# Single replacements in a minibinder against a SecDF P1 head subdomain protein

Target, a SecDF P1 head subdomain-containing protein from Cypionkella sp.: MNFRALALITLLQPVCPVFAEGAPFLSFELGGQTLEMPPEAIASVTLRKDYSDLDALDVTLIAAWTQRMADFTQDPQGQMMAIKVCGKLVAEPALQSQILNGRFMLTGDYQTVHAARASLGNRTCLN

Starting minibinder, 65 residues: ENSYYLLIVYKSGGKKRVQIIEINEEQREKAEKLVESFAKKGIKARLIKASREEVDEAAKRLLAQ

Predicted structure:
């Protein structure tokens, strides 16, 4: 009996819509290593203009995550750091120095930055 | 209120840019050593104590040099 019935059940799962659910809320990839942060890591997010007049998100982490970010970004040597919000790449800066104080700017294209602002500001991934 | 900022000039995609890192007082000595290290590599970097508006202006000036 029985293994065949299980196989039929497996064959009946072919089409699932793509869901954003389960993607990390916030993740950083640098030098082949990954750091993931939950929504609670965000102390504040502010939309502002950077020195080039581009829209940017000024992000501050809570103290508990500041040291983790500093350790993760130790000696970055200009490597690209991929920054994803809810699984979507927002920015990929060439990181020149360690992020010592848990504060950083996310600058990218307009639609991506504003979508990330919605998720970061609400501390949840928005569908 | 004024904070310390480390400004680092670099080139990405053929364009000069400035990375701006906020520094607290306890991190100042480490930041001074970083500026010296960048200088040895021929990389422009500056540590300033300034308001946020002043930092953006300083970044613009560094790019213009």
């Amino acid at each position: 009996m029985n293994f065949r019935a299980l196989a039929l059940i497996t064959l009946l799962q072919p089409v699932c819509p793509v869901f954003a659910e389960g993607a990390p809320f916030l993740s950083f990839e640098l030098g082949g290593q990954t750091l993931e942060m939950p929504p609670e890591a965000i102390a504040s997010v502010t939309l502002r203009k950077d020195y080039s007049d581009l829209d940017a998100l000024d992000v501050t982490l809570i103290a508990a995550w500041t040291q983790r970010m500093a350790d993760f970004t130790q000696d970055p040597q200009g490597q690209m750091m991929a920054i994803k919000v809810c699984g979507k790449l927002v920015a990929e800066p060439a990181l020149q120095s360690q992020i010592l104080n848990g504060r950083f700017m996310l600058t990218g294209d307009y639609q991506t930055v504003h979508a990330a602002r919605a998720s970061l500001g609400n501390r949840t991934c928005l569908n | 209120e004024n904070s310390y900022y480390l400004l680092i000039v670099y080139k990405s995609g053929g364009k000069k840019r400035v990375q701006i890192i906020e520094i607290n007082e306890e991190q100042r000595e480490k930041a001074e050593k970083l500026v010296e290290s960048f200088a040895k590599k021929g990389i422009k970097a500056r540590l300033i104590k300034a308001s946020r508006e002043e930092v953006d202006e300083a970044a613009k000036r560094l790019l213009a040099q």

The site had two main parts: a target loop running from E92 to N101, and a patch around Y51 with the charged strand residues R48, D58 and R103 nearby. In the starting model, binder I8, Y10 and Q19, on strands 1 and 2, met the loop between A94 and S97, while Q27 and K30 on helix 1 reached Q98 and L100. Binder V18 and the helix 2 residues D56, A59, K60 and L63 gathered around target Y51. Salt bridges joined binder E22, R52 and D56 to target R103, D58 and R48, respectively.

All structures and effects reported here were computed, and none was measured. Each mutant carried one replacement and was compared with the incumbent, the best design up to that point.

## D56E

D56E on the binder brought predicted binding down relative to the incumbent. D56, on helix 2, had formed a salt bridge with target R48 and rested against Y51. Glutamate kept the charge and added one methylene, but the mutant could not be placed on the target with confidence. The shorter acid may have been better spaced to make both contacts. The starting design was kept.

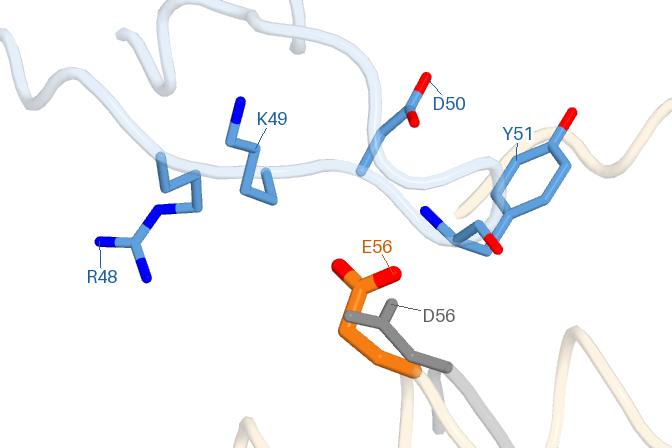
Binder D56E, with the old side chain in gray, the new one in orange and target R48, K49, D50 and Y51 in blue. Dashes in these pictures mark polar contacts in a single prediction; some don't hold up in repeat predictions, and the text doesn't count them.

## L63F

L63F was predicted to weaken binding sharply. L63, further along helix 2, had been one of the side chains packed around target Y51, and with phenylalanine no reliable pose emerged. Although both residues are hydrophobic, the larger, rigid ring probably fitted poorly beside the tyrosine. Leucine stayed.

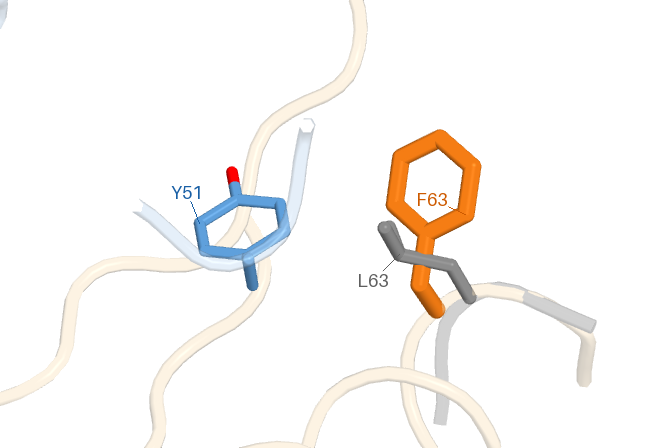
L63F beside target Y51, with the mutant laid onto the earlier design's pose.

## S12Q

In mutant S12Q, predicted target binding was greatly enhanced. The serine, on strand 1, had made no consistent contact with the target. Glutamine hydrogen-bonded to the backbone of target E92 and A94 and packed against P93 and A94, while binder Q19 gave up its packing on L95. The longer side chain apparently bridged a gap, delivering an amide that can both donate and accept hydrogen bonds to the loop's main chain. This mutant became the incumbent.

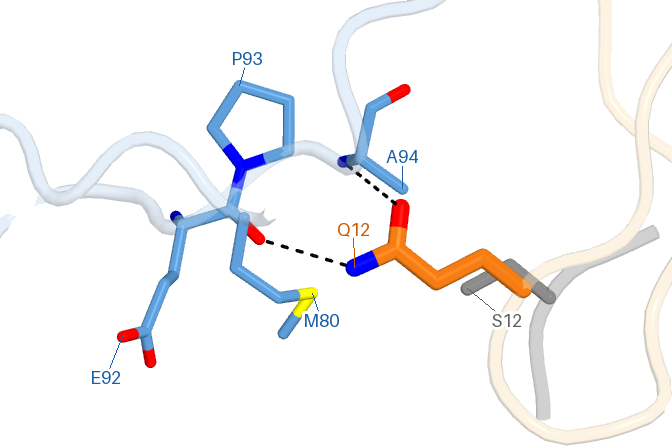
S12Q with target M80, E92, P93 and A94.

## K41R

With K41R on the binder, predicted binding went up. Neither lysine nor arginine at this helix 1 position held a steady contact with the target. The salt bridge from binder R52 to target D58, seen in the starting model, reappeared, but the local contacts did not explain the gain. K41R was carried forward alongside S12Q.

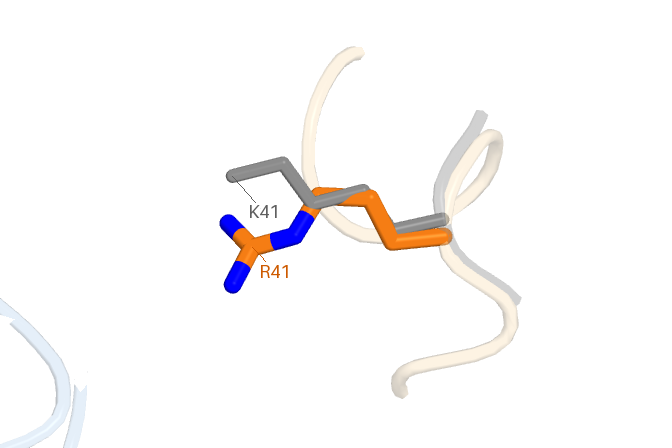
K41R, with no target residue close enough to be drawn.

## Q27S

Q27S weakened modelled binding by a wide margin. In the incumbent, Q27 on helix 1 packed against target L100 and hydrogen-bonded to N101. Serine kept neither contact, presumably because it was too short. The backbone hydrogen bond from binder E22 to target N101 and the salt bridge from binder R52 to target D58 also disappeared, suggesting that Q27 helped seat more than its own corner of the interface. Glutamine was retained.

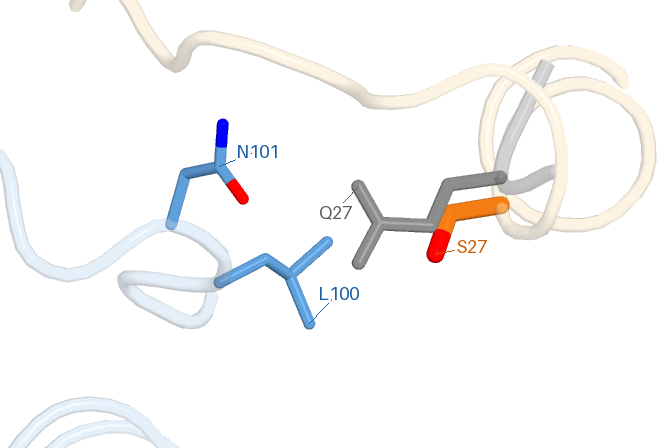
Q27S with target L100 and N101.

## Q12V

For mutant Q12V, computed target binding was greatly diminished. Q12 had supplied hydrogen bonds to the backbone of target E92 and A94, along with packing on P93 and A94. With valine, the complex had no dependable pose. A short, branched hydrocarbon cannot make those hydrogen bonds, and its nonpolar surface was evidently no substitute. The incumbent stood.

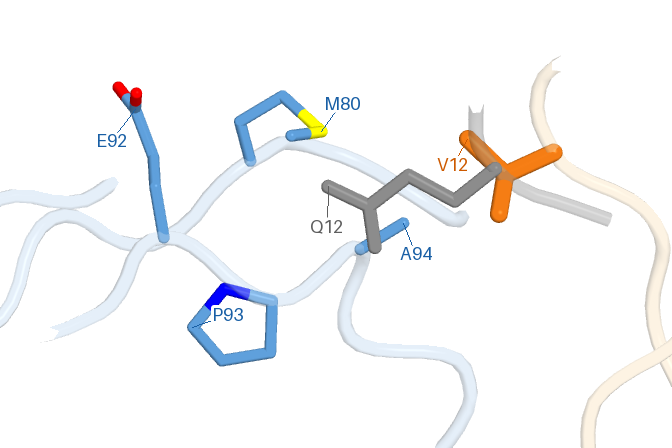
Q12V with target M80, E92, P93 and A94.

## I23S

I23S on the binder sent predicted binding far below the incumbent's. Both isoleucine and serine at this strand 2 position only grazed target L100 and N101. Even so, the pose shifted, binder E22 and Q27 lost their hydrogen bonds to target N101, and binder R52 lost its salt bridge with D58. The effect looked indirect: a hydrophobic side chain here may support the neighbors that touch the target. The replacement was discarded.

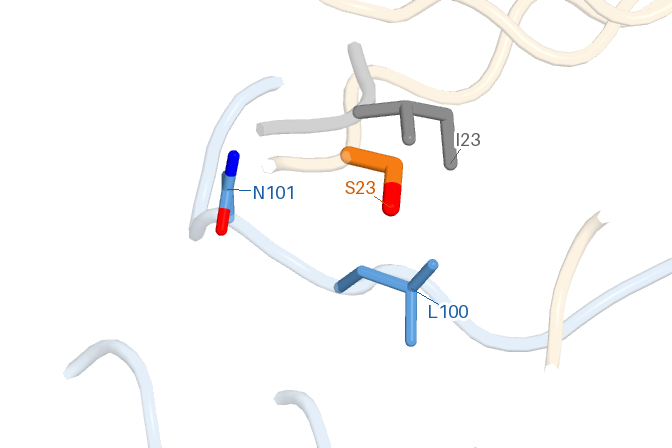
I23S with target L100 and N101.

## V18S

V18S was expected to weaken binding severely. V18, on strand 2, had packed against target Y51 and hydrogen-bonded to it through the backbone. The serine mutant gave no trustworthy pose. Serine has the same backbone groups, so the likelier losses were valine's nonpolar surface and its preference for strand geometry, which may have kept that bond aligned. Valine remained.

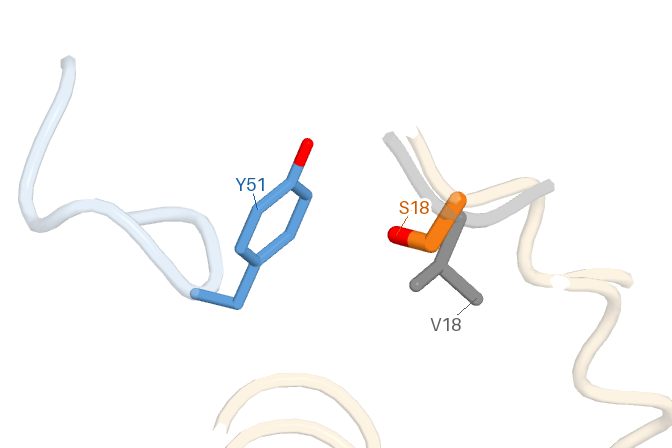
V18S beside target Y51.

## Q12D

Mutant Q12D showed greatly diminished binding in the prediction. Where glutamine had bonded to the backbone of target E92 and A94 and lain against P93, aspartate left the binder's placement uncertain. It is shorter and lacks the amide's donor hydrogens, and it would also bring a negative charge toward target E92. This mutant could not separate those possible causes, and Q12 was kept.

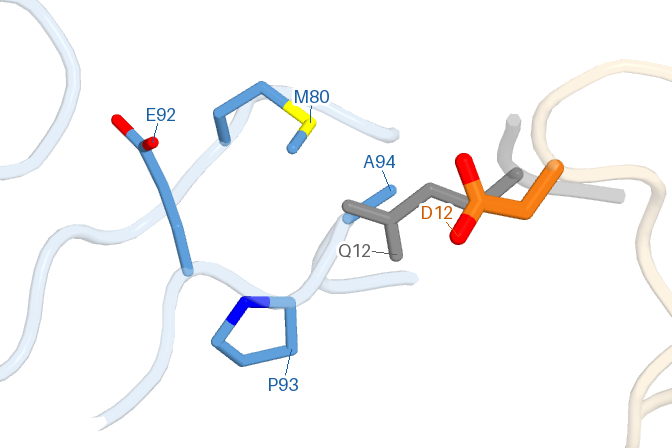
Q12D with target M80, E92, P93 and A94.

## Q19F

Q19F on the binder took predicted binding steeply down. From strand 2, Q19 had hydrogen-bonded to the backbone of target Q96 and S97. No confident placement was found for the phenylalanine mutant. The ring added bulk and offered no polar partner for those main-chain groups, so the loop probably lost an anchor. The incumbent was unchanged.

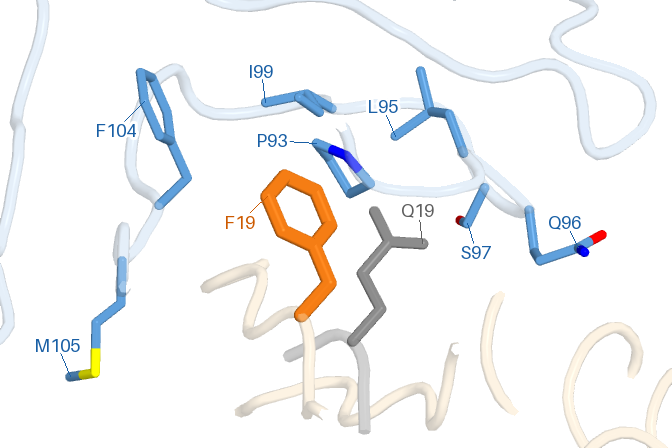
Q19F with target P93, L95, Q96, S97, I99, F104 and M105.

## Q12E

Q12E greatly weakened predicted binding. Glutamate only brushed target M80, E92, P93 and A94, without glutamine's hydrogen bonds to the loop backbone. Binder Q19 regained packing on target L95, but binder E22 and Q27 lost their hydrogen bonds to N101. Because glutamate has essentially the same reach as glutamine, length alone seemed insufficient, and the neutral, hydrogen-donating amide appeared to matter. The mutant was set aside.

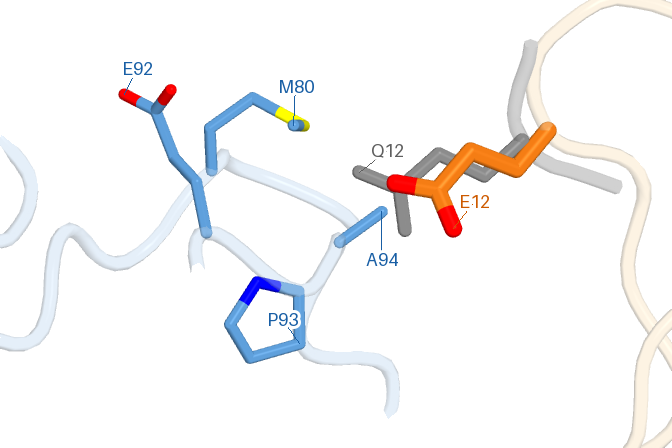
Q12E with target M80, E92, P93 and A94.

## Q19N

In mutant Q19N, modelled target binding was heavily diminished. Asparagine preserved the amide with which Q19 had bonded to the backbone of target Q96 and S97, but held it one methylene closer to the strand, and no reliable pose resulted. Together with Q19F, this suggested that the position needed both a polar tip and enough length to deliver it. Q19 stayed.

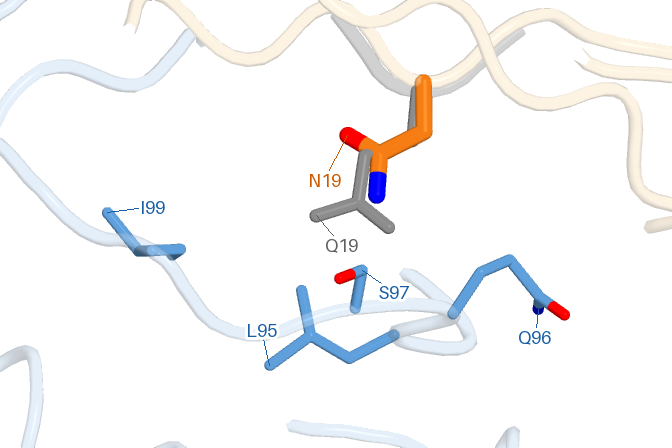
Q19N with target L95, Q96, S97 and I99, the mutant laid onto the earlier design's pose.

## I23V

I23V on the binder moved predicted binding up from the incumbent's. Like isoleucine, valine made only glancing contact with target L100 and N101. The new packing lay elsewhere, between binder I21 and target L100 and between binder D56 and target D50. Unlike serine, valine preserved a branched hydrophobic side chain, and its slightly smaller size may have let the neighbors settle closer. The new incumbent carried S12Q, K41R and I23V.

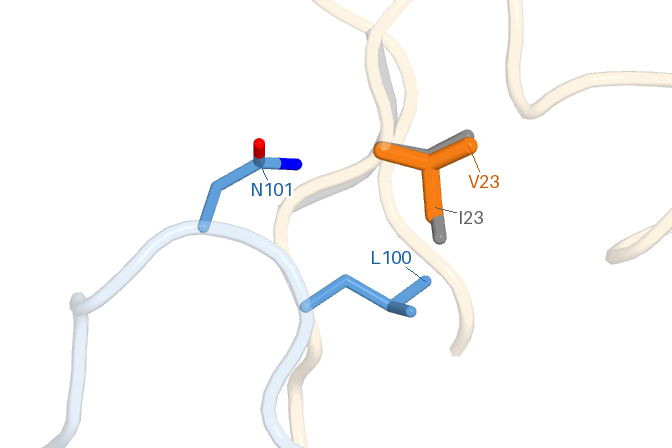
I23V with target L100 and N101.

## E22N

E22N left predicted binding essentially unchanged. E22, on strand 2, had made a backbone hydrogen bond to target N101 and a salt bridge with R103. Asparagine kept the former and lost the latter. The ion pair therefore seemed to add little, as often happens when water competes for the charges. With no clear gain, E22 was retained.

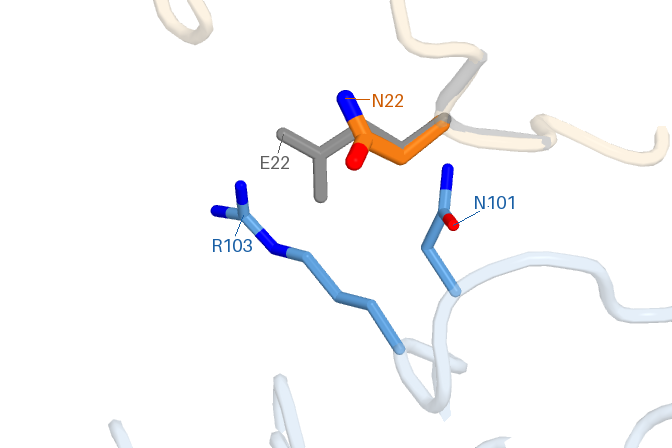
E22N with target N101 and R103.

## Q12E on the V23 background

With mutant Q12E built on the updated incumbent, computed target binding was again greatly diminished. This time glutamate held a hydrogen bond to the backbone of target A94, but lost the one to E92 and the packing on P93 and A94. Binder I8, Q19 and I21 gained packing on target S97, Q96 and I99, respectively, while binder I21, R52 and D56 lost it on S97, R103 and D50. The pattern fitted a carboxylate that could accept a hydrogen bond but not donate one. Glutamine was kept.

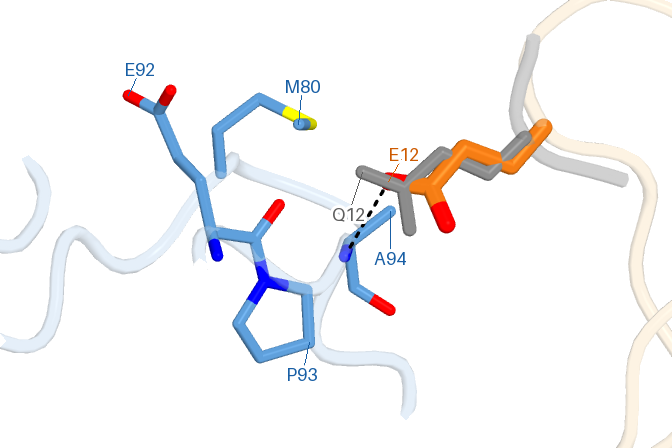
Q12E in the V23 background, with target M80, E92, P93 and A94.

## F38Y

With F38Y on the binder, predicted binding fell far below the incumbent's. F38, on helix 1, had packed against target Q96, whereas tyrosine hydrogen-bonded to that residue's backbone. Binder Q19 gained packing on Q96, but binder R52 and D56 lost theirs on target R103 and D50. Accommodating the hydroxyl may have nudged the binder out of its best fit, at a cost the new hydrogen bond did not repay. Phenylalanine remained.

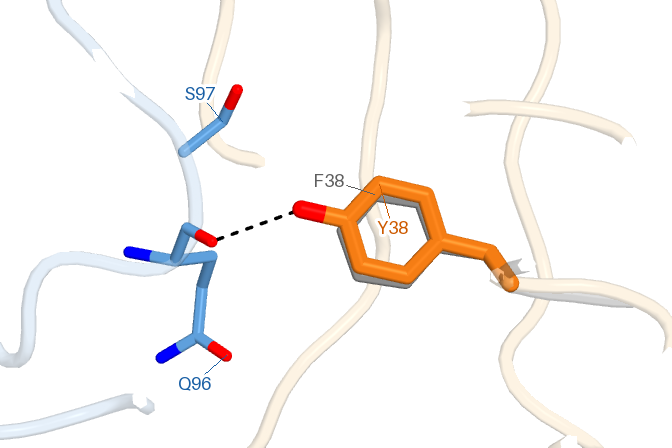
F38Y with target Q96 and S97.

## K30T

K30T made no appreciable difference to modelled binding. K30, on helix 1, had hydrogen-bonded to target Q98, and the shorter threonine made no lasting contact. A bond at the end of a flexible lysine was apparently worth little here. The incumbent kept K30.

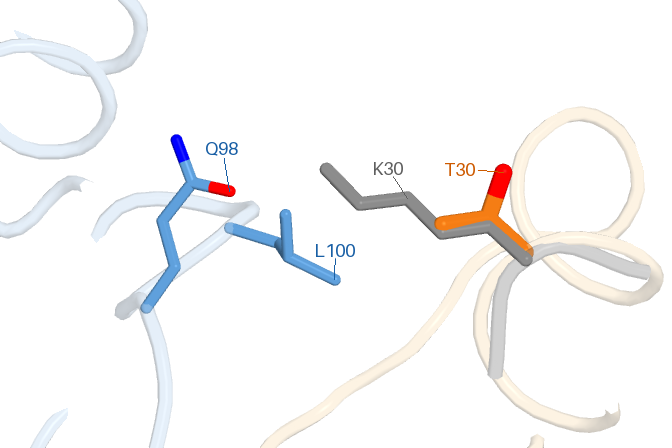
K30T with target Q98 and L100.

## R17A

For mutant R17A, predicted target binding was greatly diminished. R17, on strand 2, had only skimmed target Y51 and T107, and alanine skimmed Y51 alone. Binder Q12 and Q19 gained packing on target M80 and Q96, while binder D56 lost it on D50. These small changes did not account for so large a drop. Arginine may have steadied the strand beside V18, or its charge may have complemented nearby target acids such as D50. R17 was retained.

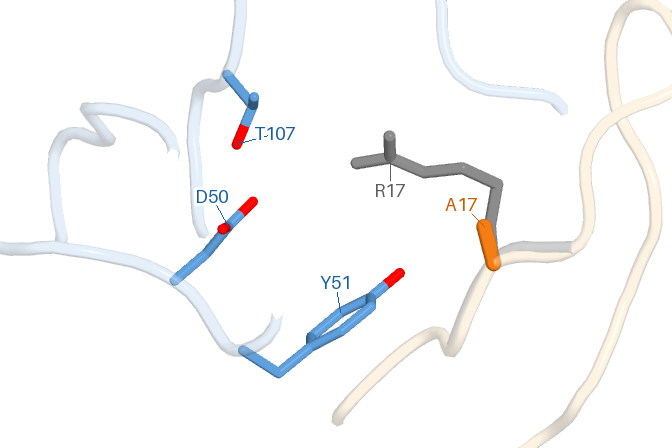
R17A with target D50, Y51 and T107.

## The resulting design

The best design overall combined S12Q, I23V and K41R. Its interface was modelled with confidence, and its predicted binding was far better than that of the starting design.

Final sequence: ENSYYLLIVYKQGGKKRVQIIEVNEEQREKAEKLVESFAKRGIKARLIKASREEVDEAAKRLLAQ

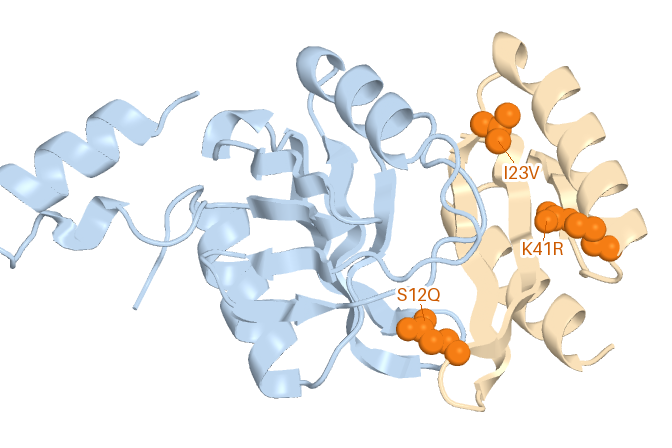
The whole final complex, with the target in pale blue, the binder in pale orange and the side chains that differ from the start as orange spheres.

## What this target wants from a binder

Along the target's E92–N101 loop, the predictions favored long, neutral amides. Binder Q12 bonded to the backbone of E92 and A94, Q19 to the backbone of Q96 and S97, and Q27 to N101 while packing on L100. Every alternative tried at these positions fared far worse. Binder I8, Y10, I21 and F38 added packing along the loop. Of these, only F38 was varied, and the ring without a hydroxyl was preferred.

Around target Y51, the models favored closely fitted side chains: valine at binder position 18, leucine at 63 and aspartate at 56, which also paired with target R48. Positions with little direct contact mattered too, with valine preferred at 23 and arginine at 17 and 41, for less certain reasons. The charge of binder E22 and the hydrogen bond from K30 each appeared dispensable.

The predictions argued against shortening the three glutamines, putting an acid at 12 or a nonpolar side chain at 12 or 19, enlarging residues 38, 56 or 63, and trimming 17 to alanine or 18 or 23 to serine.